The starting design is a nanobody, a single antibody domain of 125 residues, set against a polymerase beta nucleotidyltransferase domain-containing protein from Bacillota. All the structures and all the effects on binding described here were computed with a structure prediction model; none was measured. Residues are numbered sequentially along each chain, not by an antibody numbering scheme.

Target sequence: MVGMEVQFDPVRARETWRRRAARKAEEEQGLREAALARARIIAARLKKDYGVKRVYLYGSLAWGRFDEHSDIDLFAVGFPRSANYWAALAAMEHLAVPFPLQIILAETAHPSLRQRVEREGVPL

Starting nanobody: QVQLQESGGGLVQAGGSLRLSCAASGRTSSIYGMGWFRQAPGKEREFVAAIRWSDGSTKYVDSVKGRFTISRDNSKNTVYLEMNSLKPEDTAVYYCGALVRELTGYGTIVDRLYWGQGTQVTVSS

Predicted starting complex, target first:
Amino acid sequence: MVGMEVQFDPVRARETWRRRAARKAEEEQGLREAALARARIIAARLKKDYGVKRVYLYGSLAWGRFDEHSDIDLFAVGFPRSANYWAALAAMEHLAVPFPLQIILAETAHPSLRQRVEREGVPL
Amino acid sequence: QVQLQESGGGLVQAGGSLRLSCAASGRTSSIYGMGWFRQAPGKEREFVAAIRWSDGSTKYVDSVKGRFTISRDNSKNTVYLEMNSLKPEDTAVYYCGALVRELTGYGTIVDRLYWGQGTQVTVSS
Repeated sequence: MVGMEVQFDPVRARETWRRRAARKAEEEQGLREAALARARIIAARLKKDYGVKRVYLYGSLAWGRFDEHSDIDLFAVGFPRSANYWAALAAMEHLAVPFPLQIILAETAHPSLRQRVEREGVPL
Repeated sequence: QVQLQESGGGLVQAGGSLRLSCAASGRTSSIYGMGWFRQAPGKEREFVAAIRWSDGSTKYVDSVKGRFTISRDNSKNTVYLEMNSLKPEDTAVYYCGALVRELTGYGTIVDRLYWGQGTQVTVSS
């Protein structure tokens, strides 16, 4: 039994790694679901309270892997010039907690991004 | 990264005045507006006043119009909020906010709002 104190077991090491990978994937799925729920609430509030016409998801939440370093990325079409942009940003950031929030206005976005998001973005 | 430091809060009688200051440091070249928000206990953070760098335009919540004035130091990333005719309803933690343009990982420029730690204003009746 002497060698039992130095017990490296490659089968157990692989099983530990697989369990960690499965937990990671489950955690990322949970983050994605929480971020999507917040994005839908935020989009609804932008339309109702601030007069925004359309809201799209883009970035990792729309097209990629969403993890603990990811932001909620929203693209807003038709943000009225008369609306209080400061108040909207602050309120939507609060609703996004714990996720960082980025909102791009279609009216000021680079044309290439606007075309991509309007074609490929996920409408909310 | 932008850091914001508020100062000038305190205890004042109703009808009195206070002047809040907010100094920005760090990557201040990308700031294009600053403003003030406030949060009373149990309430959401609410917009108070803001000033935009590009044209100097200001915006105020209706409840403070005529009583509060936001201004900017000519040389700086410092803003002030002069608060006159203070009321008990103005009691809150006042937060400075800075509107910052940042380059994203998608090669686009977005707006982000950065916050200070807040300064307490208490207006006694």

The nanobody sits mainly on a helix of the target, with Trp86 at the center. Framework residues Phe37 and Phe47, Ala50 in CDR2, and Leu99 and Leu113 in CDR3 all pack on that Trp. Leu113 also reaches the target's Ala90, as does framework Trp115, which hydrogen-bonds to Glu93.

The rest of CDR3 extends over the neighboring surface. Tyr106 covers the target's Tyr58 and Gly59 and hydrogen-bonds to the backbone of Ser60. Thr108 and Val110 lie on the strand residues Ile104 and Gln102, Thr108 also touching Leu113 of the target. Asp111 hydrogen-bonds to Tyr85, and Arg112 forms a salt bridge with Asp71. This was the first working design.

## Round 1: Tyr32, Ala50, Thr104 and Leu113

The mutations were Tyr32→Gly in CDR1, Ala50→Asn in CDR2, and Thr104→Phe and Leu113→Gly in CDR3. Together they were predicted to bind worse, so the working design stayed. Leu113 had packed on the target's Trp86 and Ala90; Gly113 only grazed Leu89 and Glu93. Phe104 gained contacts with Tyr58, Ile104 and Leu113, while Asn50 stayed on Trp86. The missing nonpolar side chain at 113 may have contributed, but the four changes cannot be separated.

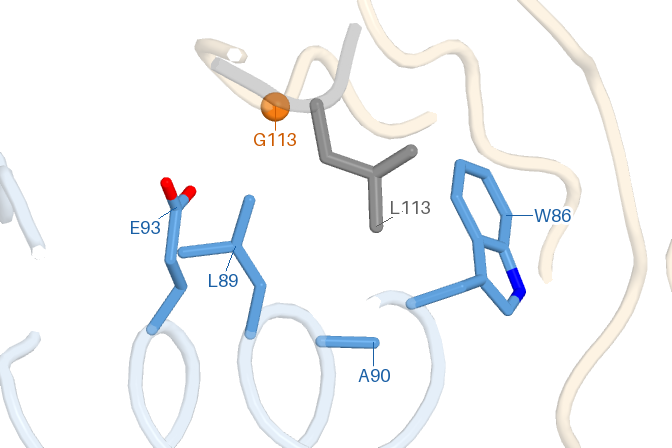
Leu113→Gly in CDR3, near the target's Trp86, Leu89, Ala90 and Glu93, with the old side chain gray, the new one orange and the target's residues blue. Each close-up shows one of several predicted models, with close polar atoms joined by dashes; some don't hold up in repeat predictions, and the text doesn't count them.

## Round 2: Gly35, Leu99, Asp111 and Arg112

Gly35→Asn in CDR1 was combined with Leu99→Tyr, Asp111→Pro and Arg112→Asp in CDR3. The variant was far inferior by the score and was dropped. The model no longer placed it reliably, so its new contacts cannot be read. Before the change, Leu99 packed on Tyr85 and Trp86, Asp111 bonded to Tyr85, and Arg112 paired with Asp71. Asp112 would put a negative charge near the negative Asp71, a plausible part of the problem, though not one tested alone.

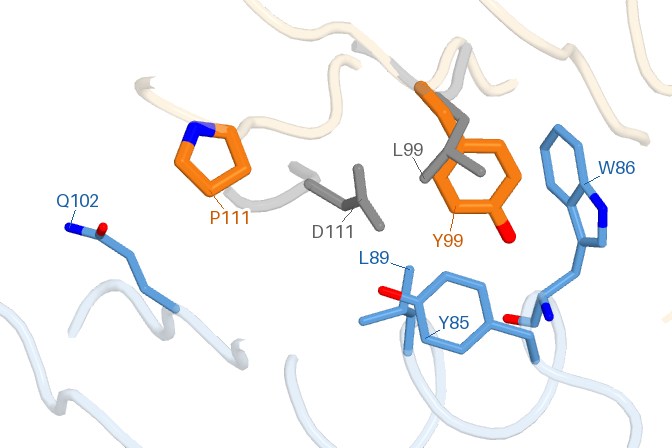
Leu99→Tyr and Asp111→Pro, laid onto the earlier design's pose, with the target's Tyr85, Trp86, Leu89 and Gln102.

## Round 3: Asp111

Asp111→Gly, a single mutation in CDR3, was predicted to be tolerated: the score barely moved, and the working design was kept. Asp111 had hydrogen-bonded to and packed on the target's Tyr85, whereas Gly111 merely brushed it. The hydrogen bond therefore seems to add little to predicted binding here.

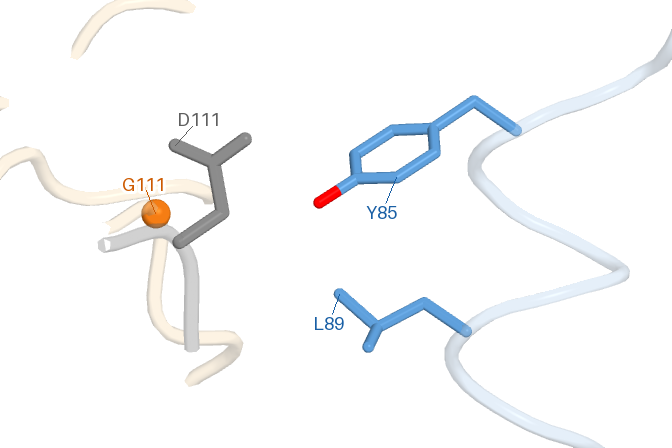
Asp111→Gly beside the target's Tyr85 and Leu89.

## Round 4: Ala50, Arg52, Tyr106 and Asp111

Ala50→Asn and Arg52→Tyr in CDR2 were joined by Tyr106→Lys and Asp111→Gly in CDR3. Predicted binding was weaker, and the working design did not change. Tyr52 gained packing and a hydrogen bond with Trp86, where Arg52 had made no steady contact. Lys106 gave up Tyr58 and the bond to Ser60's backbone for a salt bridge with Asp73, and Trp115 lost its bond to Glu93. Replacing an aromatic ring with a charged chain at 106 may have cost more than the new salt bridge returned, but that remains unisolated.

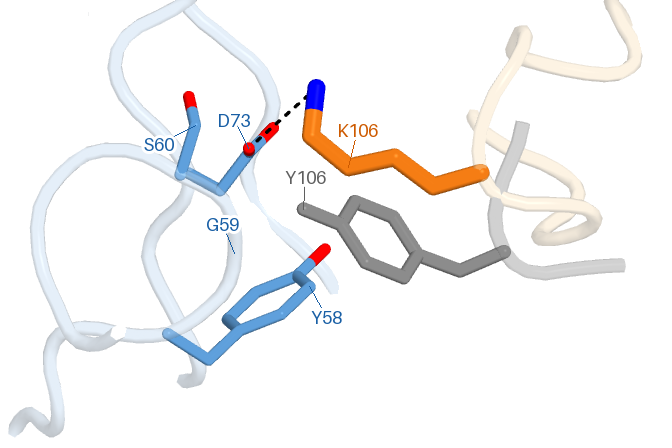
Tyr106→Lys near the target's Tyr58, Gly59, Ser60 and Asp73.

## Round 5: Met34

Met34→Trp, in CDR1, was expected to be a weaker binder, and the working design stood. Met34 only grazed the target's Trp86, and so did Trp34. The contacts do not explain the loss; the larger side chain may simply be harder to accommodate.

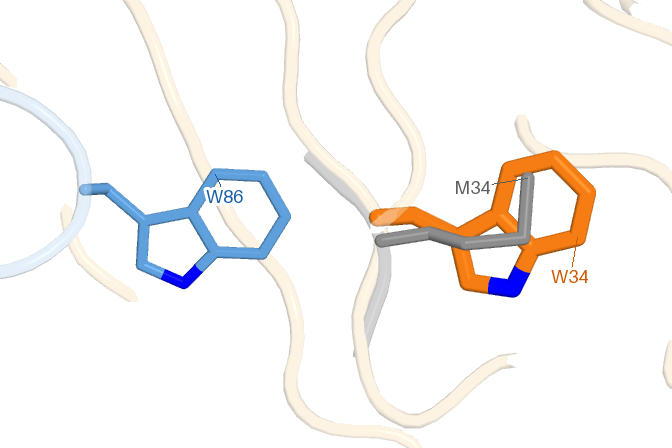
Met34→Trp in CDR1, close to the target's Trp86.

## Round 6: Arg52, Val110, Arg112 and Leu113

This round brought Arg52→Asn in CDR2 together with Val110→Ile, Arg112→Thr and Leu113→Tyr in CDR3. The set was predicted to be severely damaging and was not carried forward. No reliable placement came back, so only the old contacts can be described: Val110 on Gln102 and Ile104, Arg112 with Asp71, and Leu113 on Trp86 and Ala90. Thr112 has no charge to pair with Asp71, and Tyr113 is much bulkier than Leu; either could have hurt.

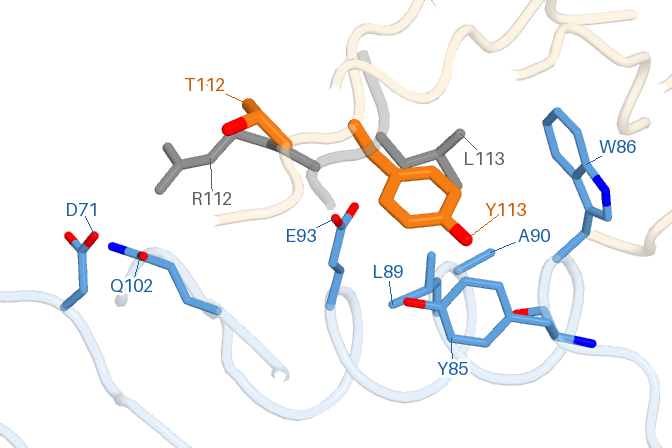
Leu113→Tyr and Arg112→Thr, laid onto the earlier design's pose, with the target's Asp71, Tyr85, Trp86, Leu89, Ala90, Glu93 and Gln102.

## Round 7: Thr104, Tyr106 and Leu113

Three CDR3 mutations, Thr104→Arg, Tyr106→His and Leu113→Ile, left the score essentially level, and the working design was retained. Arg104 formed a salt bridge with the target's Asp71, while His106 lost all of Tyr106's steady contacts. Ile113 moved its packing from Trp86 to Leu89 while keeping Ala90. The new charge pair may have offset losses elsewhere, including Trp115's bond to Glu93.

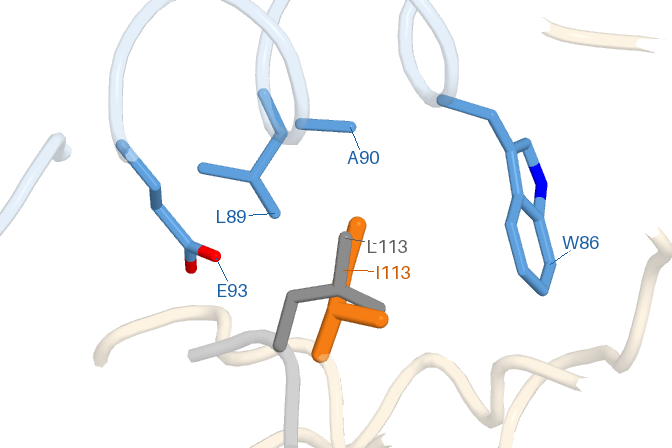
Leu113→Ile near the target's Trp86, Leu89, Ala90 and Glu93.

## Round 8: Gly33, Leu99, Tyr106 and Thr108

Gly33→Phe in CDR1 was tried with Leu99→Ala, Tyr106→His and Thr108→Ser in CDR3. The combination was inferior by the score and was set aside. Phe33 packed on Trp86, but Ala99 lost Tyr85 and His106 barely met His110. Ser108 kept Ile104, added Ala109, and hydrogen-bonded to the backbone of His110. The smaller side chain at 99 and the lost aromatic at 106 are possible causes, not proven ones.

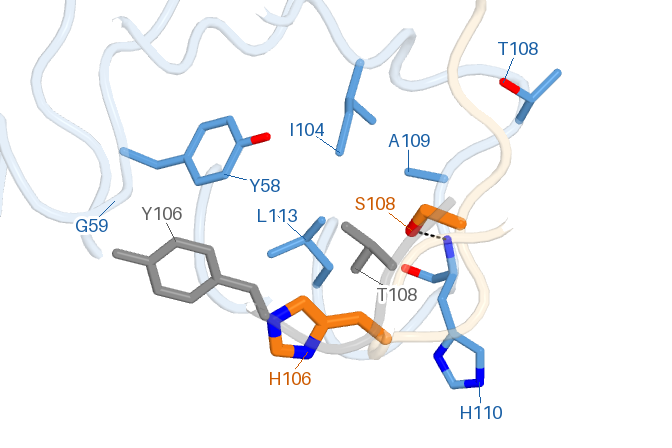
Thr108→Ser and Tyr106→His, with the target's Tyr58, Gly59, Ile104, Thr108, Ala109, His110 and Leu113.

## Round 9: Gly33

Gly33→Asp, alone in CDR1, was predicted to bind worse, leaving the working design in place. Asp33 packed on the target's Trp86, which Gly33 had only grazed. Meanwhile Phe47 lost Asn84 and Ala87, and Leu113 lost Ala90. A charged group against a largely nonpolar patch is a likely disadvantage.

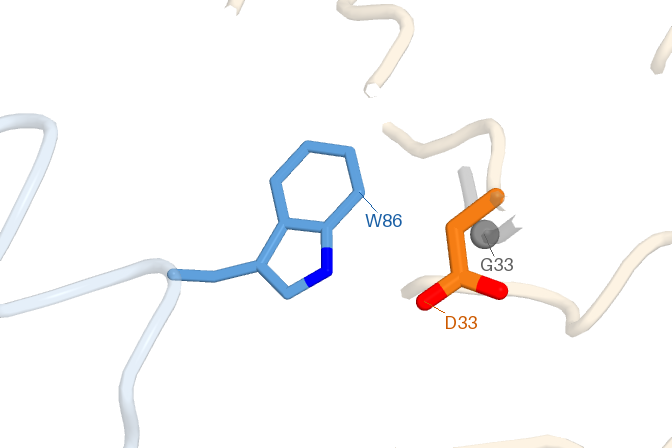
Gly33→Asp in CDR1, facing the target's Trp86.

## Round 10: Ser29

Ser29→Phe, also in CDR1, made no real difference to predicted binding, so the working design remained. Neither side chain made steady contact with the target, which fits the flat result.

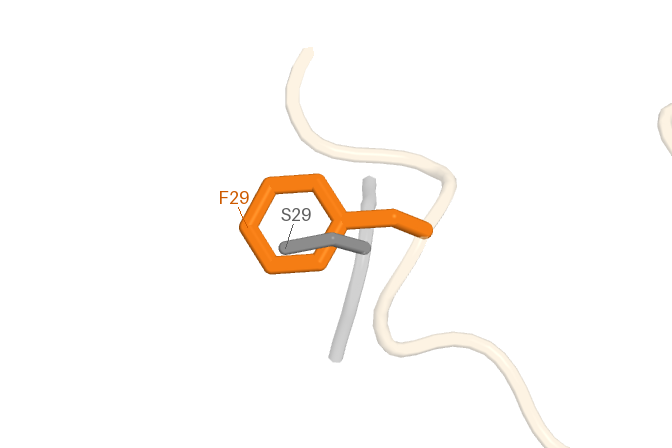
Ser29→Phe in CDR1, with no target residue close enough to be drawn.

## Round 11: Leu113

Leu113→Val was far inferior by the score, and the working design was kept. The model lost a dependable placement, so the fate of Leu113's packing on Trp86 and Ala90 is unknown. Val is shorter than Leu, and also than the Ile tolerated within round 7's group, so reach may matter. Even so, the size of the drop is surprising for so small a change.

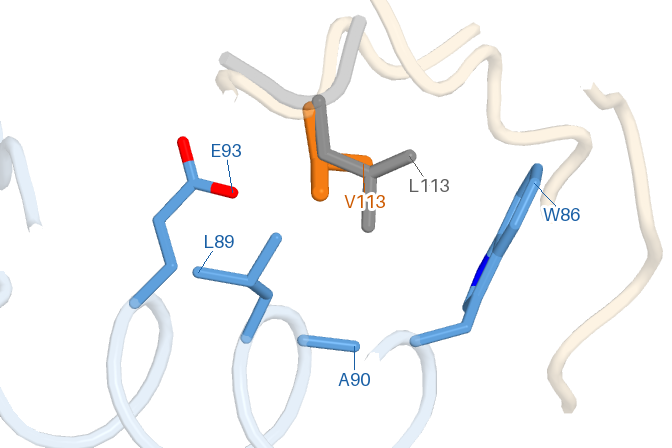
Leu113→Val near the target's Trp86, Leu89, Ala90 and Glu93.

## Round 12: Leu113 again

Leu113→Glu was predicted to be highly damaging, and the working design did not move. Again there was no trustworthy placement. Glu would bring a negative charge to a nonpolar site that also lies near the target's own Glu93, a reasonable explanation for the loss.

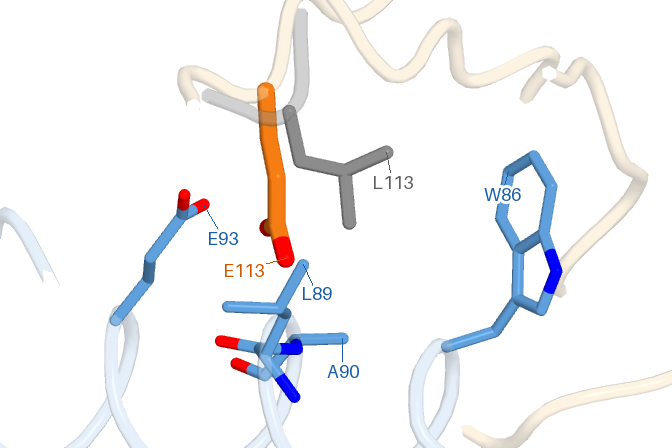
Leu113→Glu, laid onto the earlier design's pose, with the target's Trp86, Leu89, Ala90 and Glu93.

## Round 13: Leu99

Leu99→Glu, in CDR3, was expected to be a far weaker binder and was rejected. Leu99 had packed on Tyr85 and Trp86; with Glu the model could not settle the nanobody's position. A charged side chain probably suits this aromatic surface poorly.

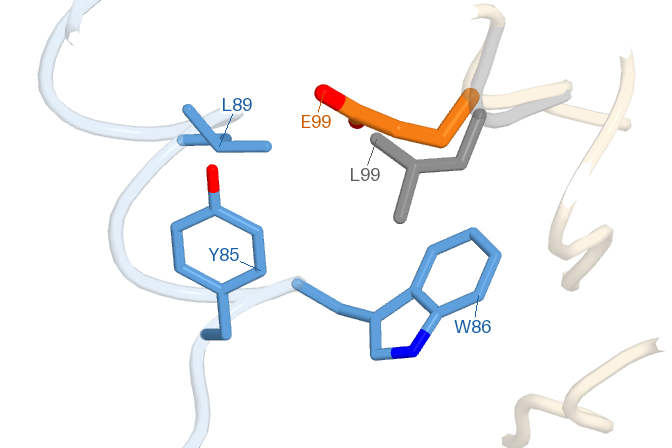
Leu99→Glu, laid onto the earlier design's pose, with the target's Tyr85, Trp86 and Leu89.

## Round 14: Arg52

Arg52→Met, in CDR2, was predicted to be advantageous and became the new working design. Arg52 had made no steady contact, whereas Met52 packed on the target's Trp86. The gain came even though Trp115 lost its hydrogen bond to Glu93. An uncharged, nonpolar chain likely suits the Trp surface better.

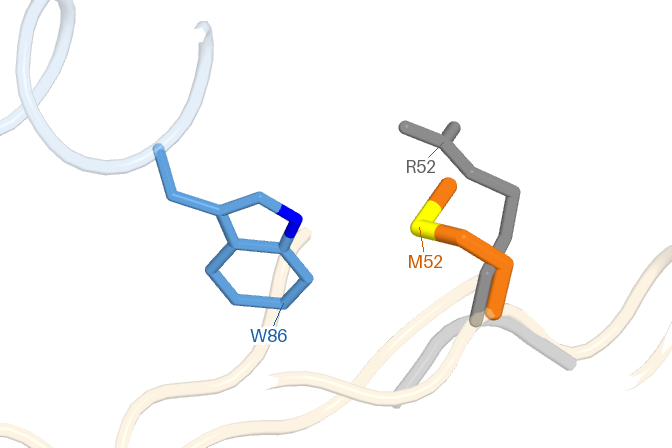
Arg52→Met in CDR2, beside the target's Trp86.

## Round 15: Leu99, Thr108 and Ile109

Leu99→Tyr, Thr108→Met and Ile109→Tyr, all in CDR3, were added to the Met52 design. Predicted binding was far weaker, and that design stayed. Tyr99 packed on Trp86 and Leu89, but Met108 lost Ile104 while holding the target's Leu113, and Tyr109 just grazed Ile104. Tyr106 also came away from Tyr58. Three larger side chains may have crowded the loop, though no single one can be blamed.

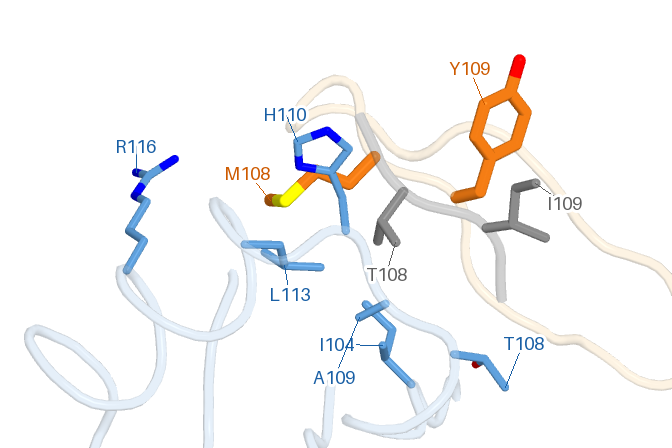
Thr108→Met and Ile109→Tyr, with the target's Ile104, Thr108, Ala109, His110, Leu113 and Arg116.

## Round 16: Asp111 again

Asp111→Ile was inferior by the score, and the working design held. Ile111 lost the hydrogen bond and packing with Tyr85, keeping only faint contact there and with Ile103. Trp115 regained its bond to Glu93, but Leu113's backbone lost its own. Gly111 had also given up the Tyr85 bond without harm in round 3, so Ile's bulk is a likelier culprit than that loss alone.

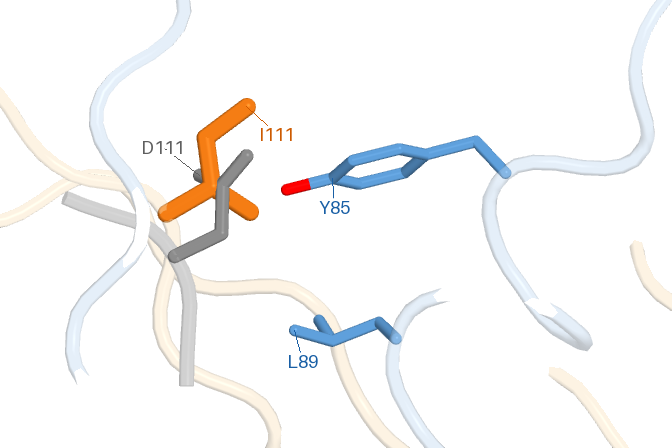
Asp111→Ile near the target's Tyr85 and Leu89.

## Round 17: Thr108, Ile109 and Val110

Thr108→Ser, Ile109→Thr and Val110→Ser, neighbors in CDR3, were together predicted to bind better and were carried forward. Ser108 kept Ile104, gave up the target's Leu113, and hydrogen-bonded to the backbone of His110. Thr109 touched Ile104 lightly, and Ser110 kept Gln102 but not Ile104. Small polar side chains may suit this mixed surface, though their separate shares are unknown.

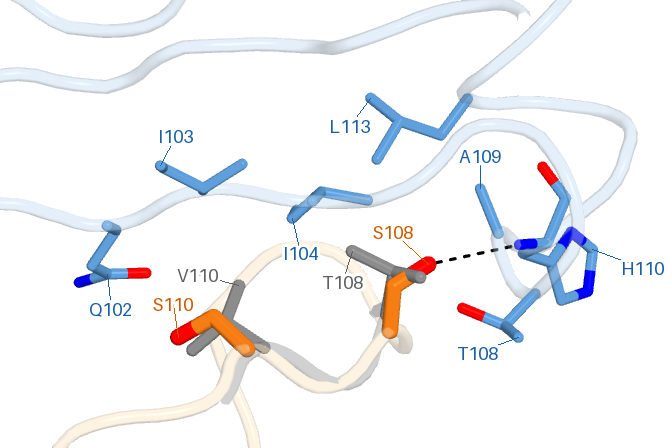
Thr108→Ser and Val110→Ser, with the target's Gln102, Ile103, Ile104, Thr108, Ala109, His110 and Leu113.

## Round 18: Tyr32, Arg101, Glu102 and Thr104

Tyr32→Lys in CDR1 accompanied Arg101→Pro, Glu102→Leu and Thr104→Asn in CDR3. This set was superior by the score and became the working design. Asn104 exchanged packing on Ile104 for a hydrogen bond to Tyr58, and Arg112 regained its salt bridge with Asp71. The other three positions made no steady contact before or after. The new polar contacts may have helped, but the group was never split.

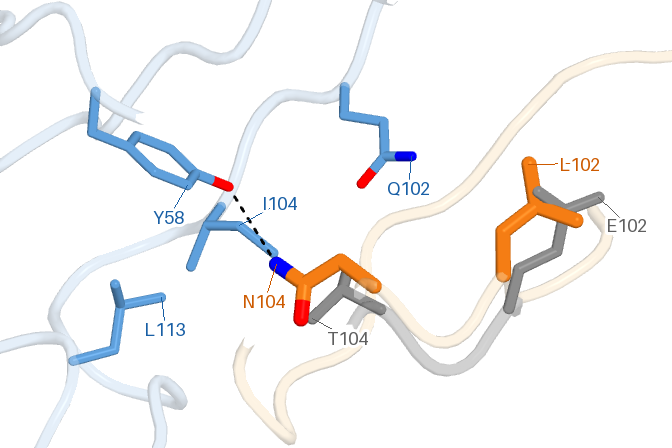
Thr104→Asn and Glu102→Leu, with the target's Tyr58, Gln102, Ile104 and Leu113.

## The final design

The last working design was the best overall, with predicted binding far stronger than at the start.

Final nanobody: QVQLQESGGGLVQAGGSLRLSCAASGRTSSIKGMGWFRQAPGKEREFVAAIMWSDGSTKYVDSVKGRFTISRDNSKNTVYLEMNSLKPEDTAVYYCGALVPLLNGYGSTSDRLYWGQGTQVTVSS

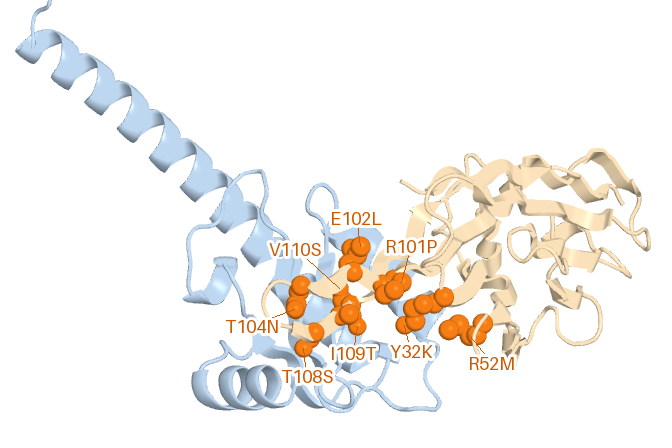
The whole final complex, with the target pale blue, the nanobody pale orange, and the side chains that differ from the start shown as orange spheres.

## What this target wants from a binder

The predictions favor a nonpolar grip on the target's Trp86 and its helix. Phe37, Phe47, Ala50, Met52, Leu99 and Leu113 all pack on Trp86 in the final design, and Trp115 supports them at Ala90. At 113, Leu is the safest choice: Val and Glu were each far worse alone, while Ile was tolerated only in a group. At 99, Leu is also favored; Glu was strongly damaging alone, and Tyr and Ala appeared only in losing groups. Met at 52 is the clearest single gain.

Around this core, the predictions favor modest polar side chains: Ser108 toward His110's backbone, Ser110 toward Gln102, and Asn104 toward Tyr58. This advice is tentative, since each arrived in a group and Ser108 had also been part of a losing one. Tyr106 and Arg112 are worth keeping for their contacts with Tyr58 and Asp71, though their replacements were never tested alone. Position 111 accepts Asp or Gly, but not Ile.

Above all, the predictions advise against acidic side chains facing Trp86, as at 33, 99 and 113, and against added bulk at 34. New contacts alone are no guarantee: Asp33 gained packing on Trp86 and still scored worse.